The target was a dinitrogenase iron-molybdenum cofactor biosynthesis domain-containing protein from Campylobacterota: MLKKRRGKMKIAVPVKTNRENPAVAPLFGKAKWFAFVEDGKITIEENKASGGVRVVDWLLESGVDVLIIQHMGDSPYQILKEYDDVTIFYAGKERITLDEVLKKYEAEELTIVDDTNEHEIIRSH

The starting binder was a nanobody of 121 residues: QVQLVESGGGVVQPGRSLRLSCAASGFTFSSYKMGWYRQAPGKQRELVARISKAGGYINYADSVKGRFTISRDNSKNTMYLQMNSLKPEDTAVYYCAARVVSPRLGYVEYWGQGTQVTVSS

Modelled complex:
């Protein structure tokens, strides 16, 4: 049976604080907190990983399907790209809150990060 | 036509083993993350195990860790669940599911019809 649903994906978003409706953190690997959205619930967990590559391992082991970011380093990006288990969405350059970015995701207004736009989003060094 | 067909269910005594299979057709199997879910009478469907597209990342529910093993063979379009040390609380209908987020298809999720597993003395 074919079903098109967005509510069952596990979504991860780096966020600036552990308070309600935090802003998206600008740098994936340096974010102190990650918001996870699964089964209609939002939880915010402390990032205890050291560096972006270890954050990727954490997200992959947690079963994350969707990652929404502003910017990230090249090394974690290349690992995610090689495994191709996580679809990465761009949150834009401007400050945006978790609720706002999730609304845009559900409205299909966010751009997928791929070879055509990665140079603007992914930090080379 | 997209199909997911579970097999390998049955009635077994506690402590025994079963191996479930999920045969997939009608889509590019290797492009989908896969999972096993189960539903006991009167309960919500719950995650049992998930496996990444290439099989390198696996996530288990706490209740089955160390007893169940998920795997996939992308050359045969088949996912497996080895269920060891079965307990009465493992009694449920087991479903396989495939999921992907795709620019062409959006969020896509396919479900099988389920296979019954009954663990009783």
């Amino acid at each position: 049976m074919l079903k098109k649903r967005r509510g069952k994906m596990k979504i991860a978003v780096p966020v600036k604080t552990n308070r309600e409706n935090p802003a998206v953190a600008p740098l994936f690997g340096k974010a102190k907190w990650f918001a996870f959205v699964e089964d209609g619930k939002i939880t915010i967990e402390e990032n205890k990983a050291s560096g972006g590559v270890r954050v990727v391992d954490w997200l992959l082991e947690s079963g994350v399907d969707v990652l929404i970011i502003q910017h990230m380093g090249d090394s974690p990006y290349q690992i995610l790209k090689e495994y191709d288990d996580v679809t990465i969405f761009y949150a834009g350059k401007e400050r945006i809150t978790l609720d706002e970015v999730l609304k845009k995701y559900e409205a299909e207004e966010l751009t997928i990060v791929d070879d055509t736009n990665e140079h603007e989003i992914i930090r080379s060094h | 036509q997209v199909q997911l067909v579970e097999s390998g269910g049955g009635v077994v005594q506690p402590g025994r083993s079963l191996r479930l299979s999920c045969a997939a057709s009608g889509f590019t199997f290797s492009s989908y993350k896969m999972g096993w879910y189960r539903q006991a009478p009167g309960k919500q469907r719950e995650l049992v195990a998930r496996i990444s597209k290439a099989g390198g990342y696996i996530n288990y529910a706490d209740s089955v860790k160390g007893r169940f093993t998920i795997s996939r063979d992308n050359s045969k379009n088949t996912m497996y669940l080895q269920m060891n040390s079965l307990k009465p609380e493992d009694t449920a209908v087991y479903y396989c599911a495939a999921r992907v987020v795709s620019p062409r298809l959006g969020y896509v999720e396919y479900w099988g019809q389920g296979t019954q597993v009954t663990v009783s003395s």

Let's begin with the site, numbering each chain sequentially rather than by an antibody scheme. The target offered an acidic surface, including Glu38 on a strand and Asp65, Asp84 and Asp85 in loops. It also had more hydrophobic patches, with Leu60 and Tyr83 on helices and Val66, Thr87 and Phe89 on strands, and a basic stretch at its N-terminus. The nanobody reached this site with all three CDR loops.

Each variant was made from, and compared with, the best design up to that point, which we'll call the working design. All structures and binding effects here were computed, not measured, and may be mistaken.

## Variant 1: L105A

With L105A, in CDR3, predicted binding was weaker. The leucine had only grazed the target's Lys4, yet the alanine variant could not be placed reliably on the target. So light a contact did not explain the loss.

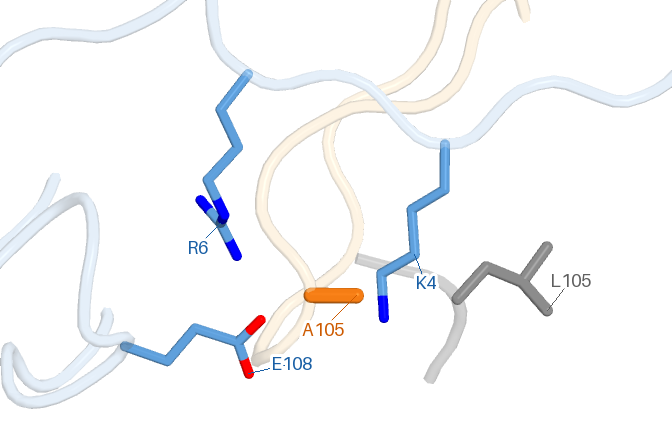
L105A overlaid on the earlier pose, with the old side chain gray, the new one orange, and target residues Lys4, Arg6 and Glu108 blue. These views use one predicted model apiece and draw its polar contacts as dashes; the description keeps to bonds found in a majority of the models.

## Variant 2: V101Y/E109W

The CDR3 pair V101Y/E109W underperformed badly in silico. The binder's Val101 had rested against target residues Met9, Thr87 and Phe89, while its Glu109 shared a backbone hydrogen bond with the target's Lys3. No dependable pose emerged afterward. The large aromatic rings may have been hard to accommodate, but neither swap could be blamed individually.

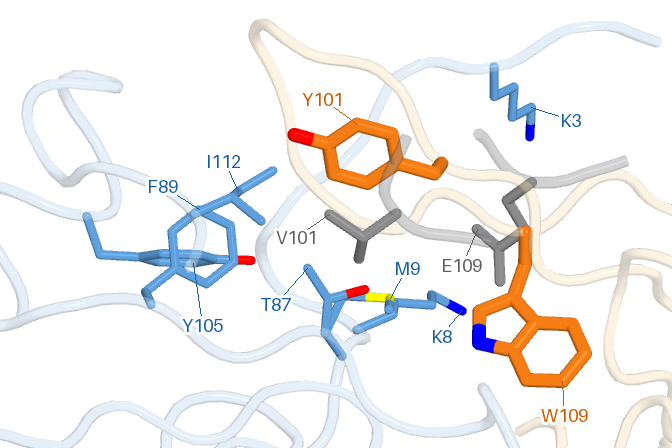
V101Y/E109W on the earlier pose, with target residues including Lys3, Met9, Thr87 and Phe89.

## Variant 3: R99H

The modelled interface improved with R99H in CDR3. Arginine's salt bridge to the target's Asp65 gave way to a hydrogen bond from histidine, and the binder's Val101 gained packing against the target's Val66. Perhaps the shorter polar side chain let the loop settle closer while still satisfying the aspartate. This became the working design.

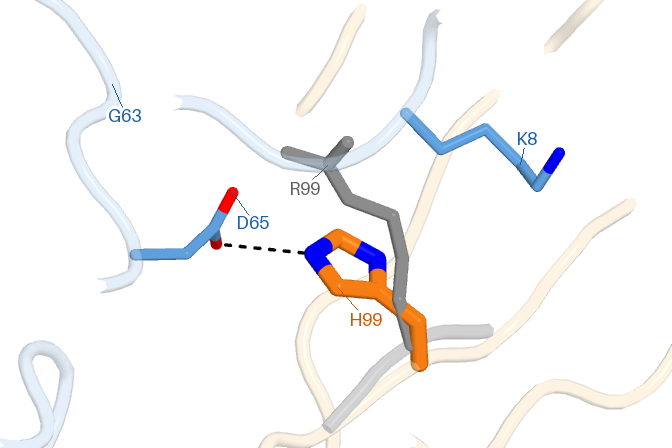
R99H beside the target's Lys8, Gly63 and Asp65.

## Variant 4: Y57R

Predicted affinity was far lower after Y57R, in CDR2. The tyrosine had lain against the target's Leu60, Glu61 and Tyr83, and with arginine there was no convincing pose. A positive charge might seem attractive near a glutamate, but it probably could not replace a broad ring resting on these helices.

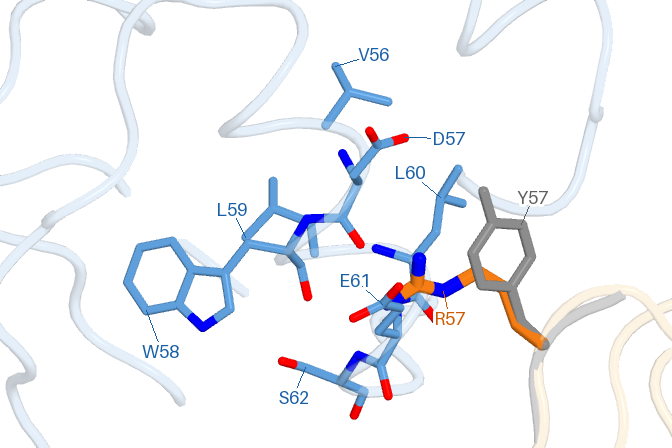
Y57R on the earlier pose, near target residues including Asp57, Leu60 and Glu61.

## Variant 5: G56S/I58A

Together, the CDR2 swaps G56S/I58A were predicted to be helpful. Glycine had made no lasting contact, whereas serine brushed the target's Tyr83. Alanine, like the isoleucine before it, just reached the target's Glu61.

These faint contacts did not account for the gain. The swaps flanked the binder's Tyr57 and might have adjusted how its ring was presented, though neither was tested alone. Both joined R99H in the working design.

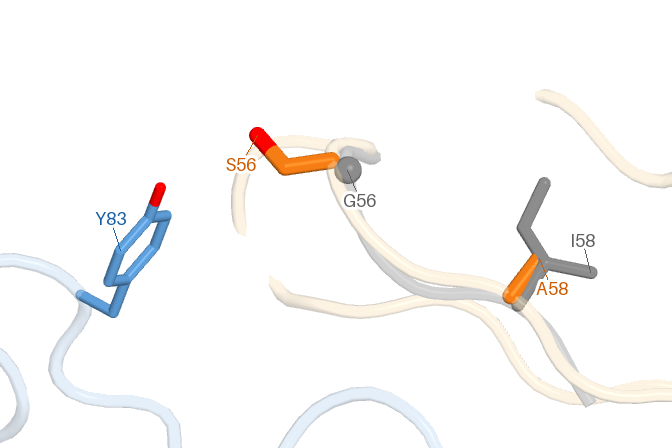
G56S/I58A with the target's Tyr83.

## Variant 6: G106S/Y107M

With G106S/Y107M in CDR3, the modelled interface deteriorated sharply. Where glycine had lacked a steady partner, serine packed against the target's Gly7 and Met9 and hydrogen-bonded to the backbone of its Gly7 and Lys8. Methionine lay against the target's Lys4, giving up tyrosine's packing on Arg5 and Met9.

The nanobody also shifted. Its Arg50 traded the target's Glu38 for Asp65 and Gly63, its Lys33 lost a hydrogen bond to the target's Val64, and its Lys53 stopped packing on the target's Asp84. New local contacts apparently did not repay the disruption elsewhere.

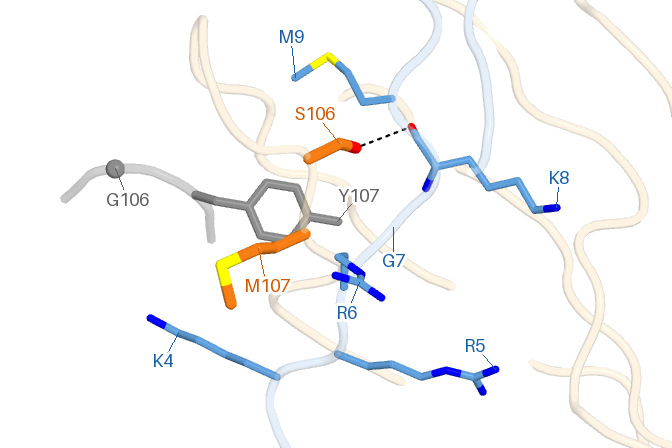
G106S/Y107M, with the old binder laid onto the new pose, beside target residues Lys4 through Met9.

## Variant 7: Y57K/G106R

Y57K/G106R, spanning CDR2 and CDR3, made predicted binding much weaker. In the working design, the binder's Tyr57 hydrogen-bonded to the target's Asp57 as well as covering the helical patch, while its Gly106 had no regular contact. The variant found no reliable placement. Losing the ring was a plausible cause, although the added arginine could have contributed.

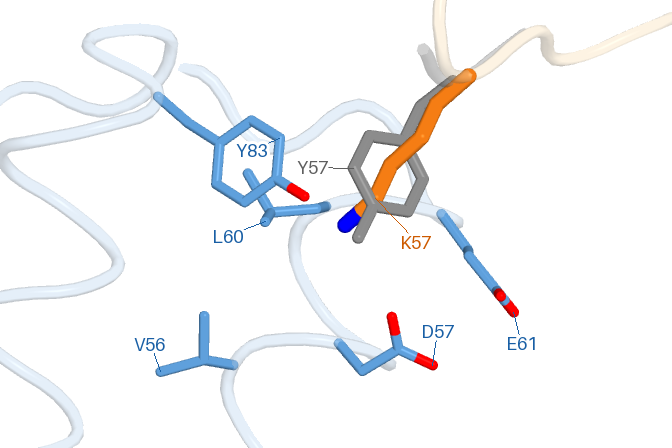
Y57K on the earlier pose, with the target's Asp57, Leu60, Glu61 and Tyr83.

## Variant 8: V101P/P103N

V101P/P103N, in CDR3, was predicted to be very harmful. Valine had packed against the target's Val66, Thr87 and Phe89 and made a backbone hydrogen bond to Thr87, while the original proline had leaned on the target's Ile112. After the swaps, the pose was uncertain. Proline restricts the backbone and has no amide hydrogen, and asparagine is a polar partner for isoleucine, so either change could have hurt.

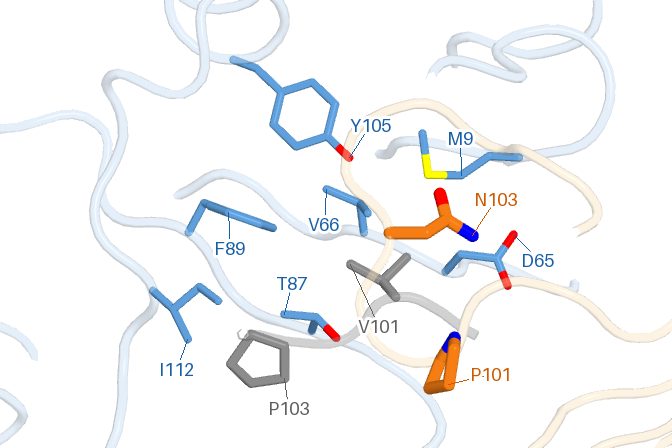
V101P/P103N on the earlier pose, with target residues including Val66, Thr87, Phe89 and Ile112.

## Variant 9: Y107V

Predicted affinity was lower with the CDR3 swap Y107V. Valine kept tyrosine's contact with the target's Met9 but lost the one with Arg5, presumably for lack of reach. The binder's Arg50 picked up a hydrogen bond to the backbone of the target's Gly63, which was apparently too little compensation.

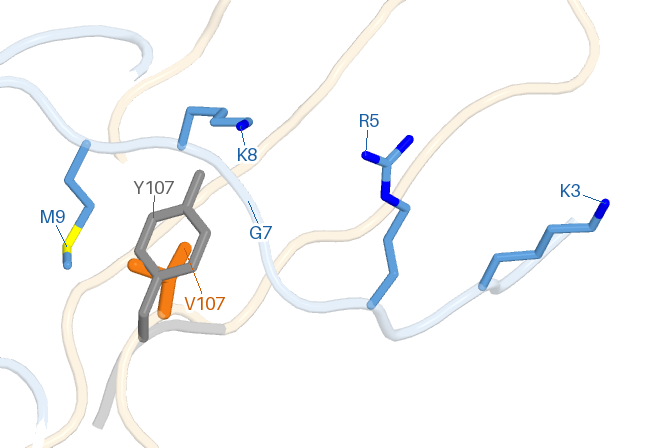
Y107V among target residues including Arg5, Lys8 and Met9.

## Variant 10: K33N

K33N, in CDR1, underperformed the working design by a wide margin in silico. Lysine had formed a salt bridge with the target's Asp65, hydrogen-bonded to the backbone of its Val64 and Asp85, and packed against Asp85. Asparagine gave no trustworthy pose. Being short and neutral, it probably could neither reach those oxygens nor balance their charge.

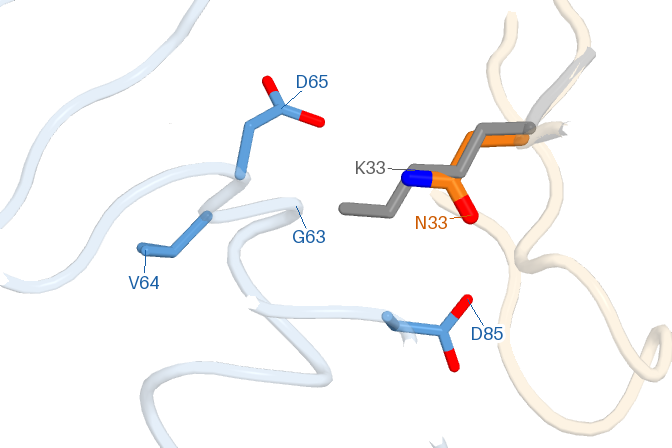
K33N on the earlier pose, facing the target's Gly63, Val64, Asp65 and Asp85.

## Variant 11: Y57M

Back in CDR2, Y57M left predicted binding far weaker. Tyrosine had supplied a hydrogen bond to the target's Asp57 and packing on its Leu60, Glu61 and Tyr83. The methionine variant had no clear placement, suggesting that a flexible hydrophobic chain was no substitute for a flat ring with a hydroxyl.

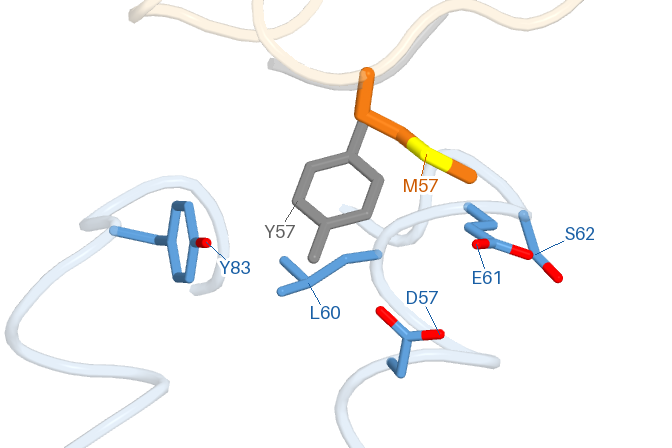
Y57M on the earlier pose, beside the target's Asp57, Leu60, Glu61 and Tyr83.

## Variant 12: K33N/G106D

The modelled interface deteriorated greatly under K33N/G106D, in CDR1 and CDR3. The lysine that had engaged the target's Val64, Asp65 and Asp85 was gone, aspartate replaced a glycine with no stable contact, and no credible pose resulted. K33N had done similar damage alone, so we could say only that the aspartate did not rescue it.

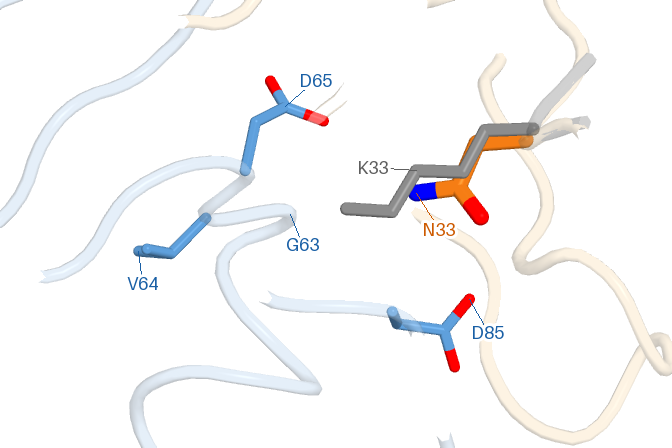
K33N from this pair on the earlier pose, with the target's Val64, Asp65 and Asp85.

## Variant 13: E109K

Reversing a CDR3 charge with E109K was predicted to be strongly harmful. In the working design, the glutamate only skimmed the target's Lys8, yet lysine left the pose unresolved. Repulsion from the target's basic N-terminus was possible, but the contacts alone did not explain so large an effect.

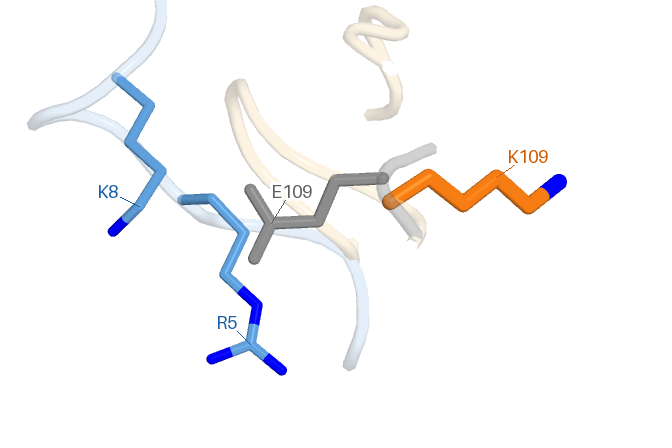
E109K on the earlier pose, near the target's Arg5 and Lys8.

## Variant 14: K33R/Y107D

K33R/Y107D, in CDR1 and CDR3, gave much lower predicted affinity. Lysine had tied together the target's Asp65 and Asp85 loops, and tyrosine had covered its Arg5 and Met9. The variant could not be positioned with confidence. Arginine kept the charge but changed the shape, while aspartate removed a packing surface. Because they came together, whether arginine alone would be tolerated remained open.

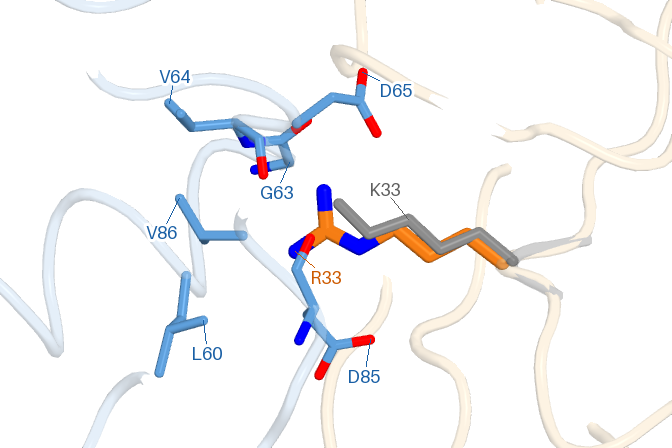
K33R on the earlier pose, with target residues including Val64, Asp65 and Asp85.

## Variant 15: E109D

The CDR3 swap E109D underperformed severely in silico. Glutamate's marginal contact with the target's Lys8 again offered little explanation, and aspartate yielded no dependable pose. Since the negative charge was preserved, charge alone could not be the story here. Side-chain length or loop conformation may have mattered.

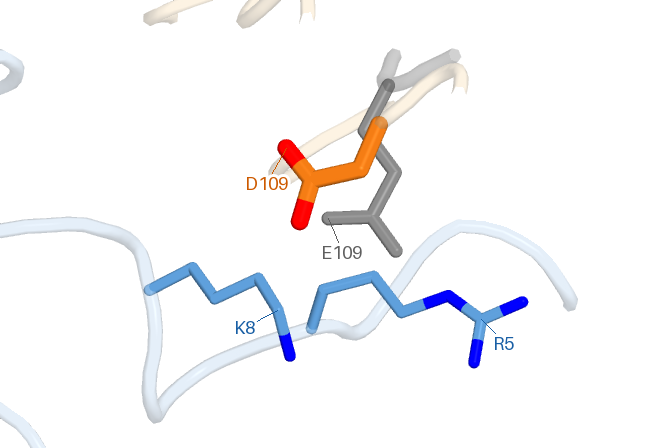
E109D on the earlier pose, alongside the target's Arg5 and Lys8.

## Variant 16: H99L

Predicted binding became much weaker with H99L in CDR3. Histidine had hydrogen-bonded to the target's Asp65, whereas leucine held no consistent contact, and the nanobody moved. Its Val101 lost the backbone hydrogen bond to the target's Thr87, and its Arg45 came close to the like-charged target Arg5, although its Arg50 gained bonds to the target's Gly63 and Asp65. Both arginine and histidine had engaged the aspartate from position 99, which suggested a need for a polar group there.

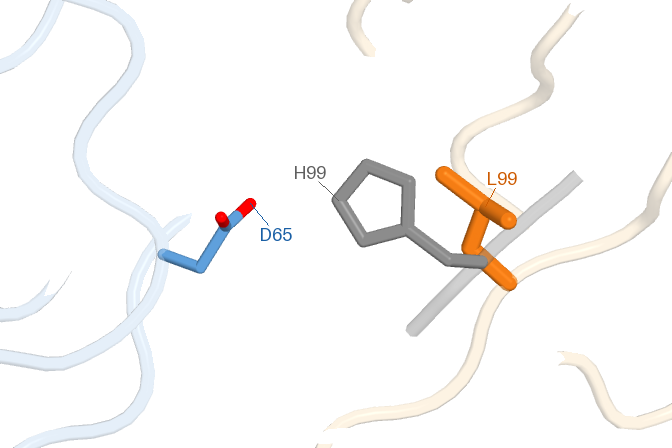
H99L opposite the target's Asp65.

## Variant 17: Y107S

After Y107S, in CDR3, the modelled interface deteriorated substantially. Serine still touched the target's Met9 but lost Arg5. Elsewhere, the binder's Arg50 switched its salt bridge from the target's Glu38 to Asp65, and its Tyr110 gained packing on the target's Leu2. The setback was larger than with valine, perhaps because serine preserved even less of tyrosine's nonpolar surface.

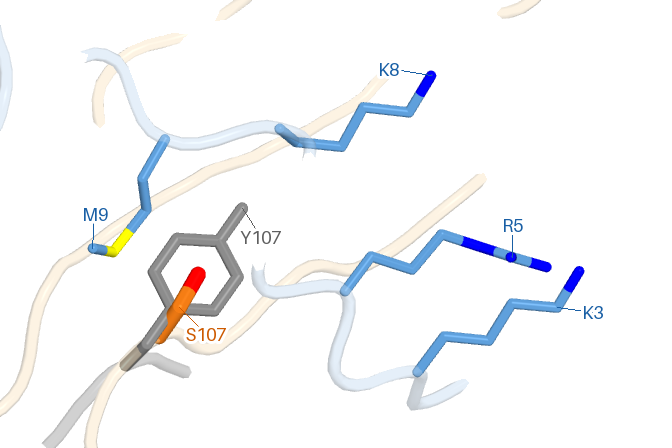
Y107S with the target's Lys3, Arg5, Lys8 and Met9.

## The design and its target

The best design overall was variant 5, carrying G56S/I58A/R99H: QVQLVESGGGVVQPGRSLRLSCAASGFTFSSYKMGWYRQAPGKQRELVARISKAGSYANYADSVKGRFTISRDNSKNTMYLQMNSLKPEDTAVYYCAAHVVSPRLGYVEYWGQGTQVTVSS

It far outperformed the starting nanobody in silico, and its interface was predicted with moderate confidence.

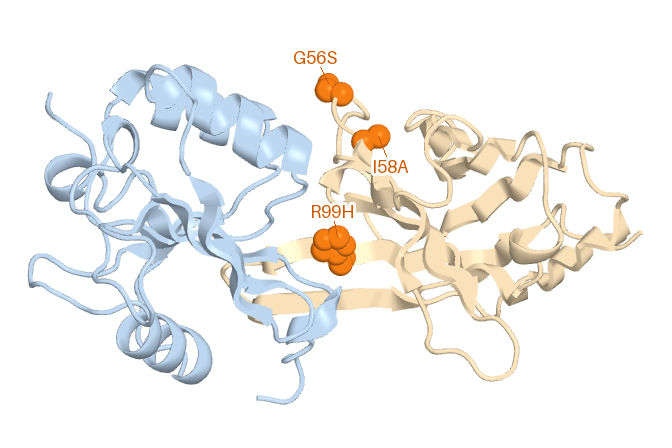
The whole final complex, with the target pale blue, the binder pale orange, and the side chains changed by G56S/I58A/R99H as orange spheres.

So what did this target want from a binder? At its acidic loops, the predictions favored a long, positive Lys33 and a compact, polar His99, both directed at the target's Asp65. The binder's Arg50 and Lys53 added salt bridges to the target's Glu38 and Asp84, although neither was varied.

Around that polar centre, the predictions favored aromatic packing, with the binder's Tyr57 on the helical patch and its Tyr107 against the target's Arg5 and Met9. Small residues flanking Tyr57, serine and alanine, were preferred as a pair. The binder's Val101 and Pro103 supplied compact hydrophobic contacts to the strand patch and the target's Ile112, though the evidence for them came only from paired swaps.

The predictions argued against replacing either tyrosine with a nonaromatic residue, putting a short neutral side chain at binder position 33, or facing the target's Asp65 with a hydrophobic one at 99. They also favored keeping the binder's Leu105 and Glu109, which hardly touched the target but were costly to change.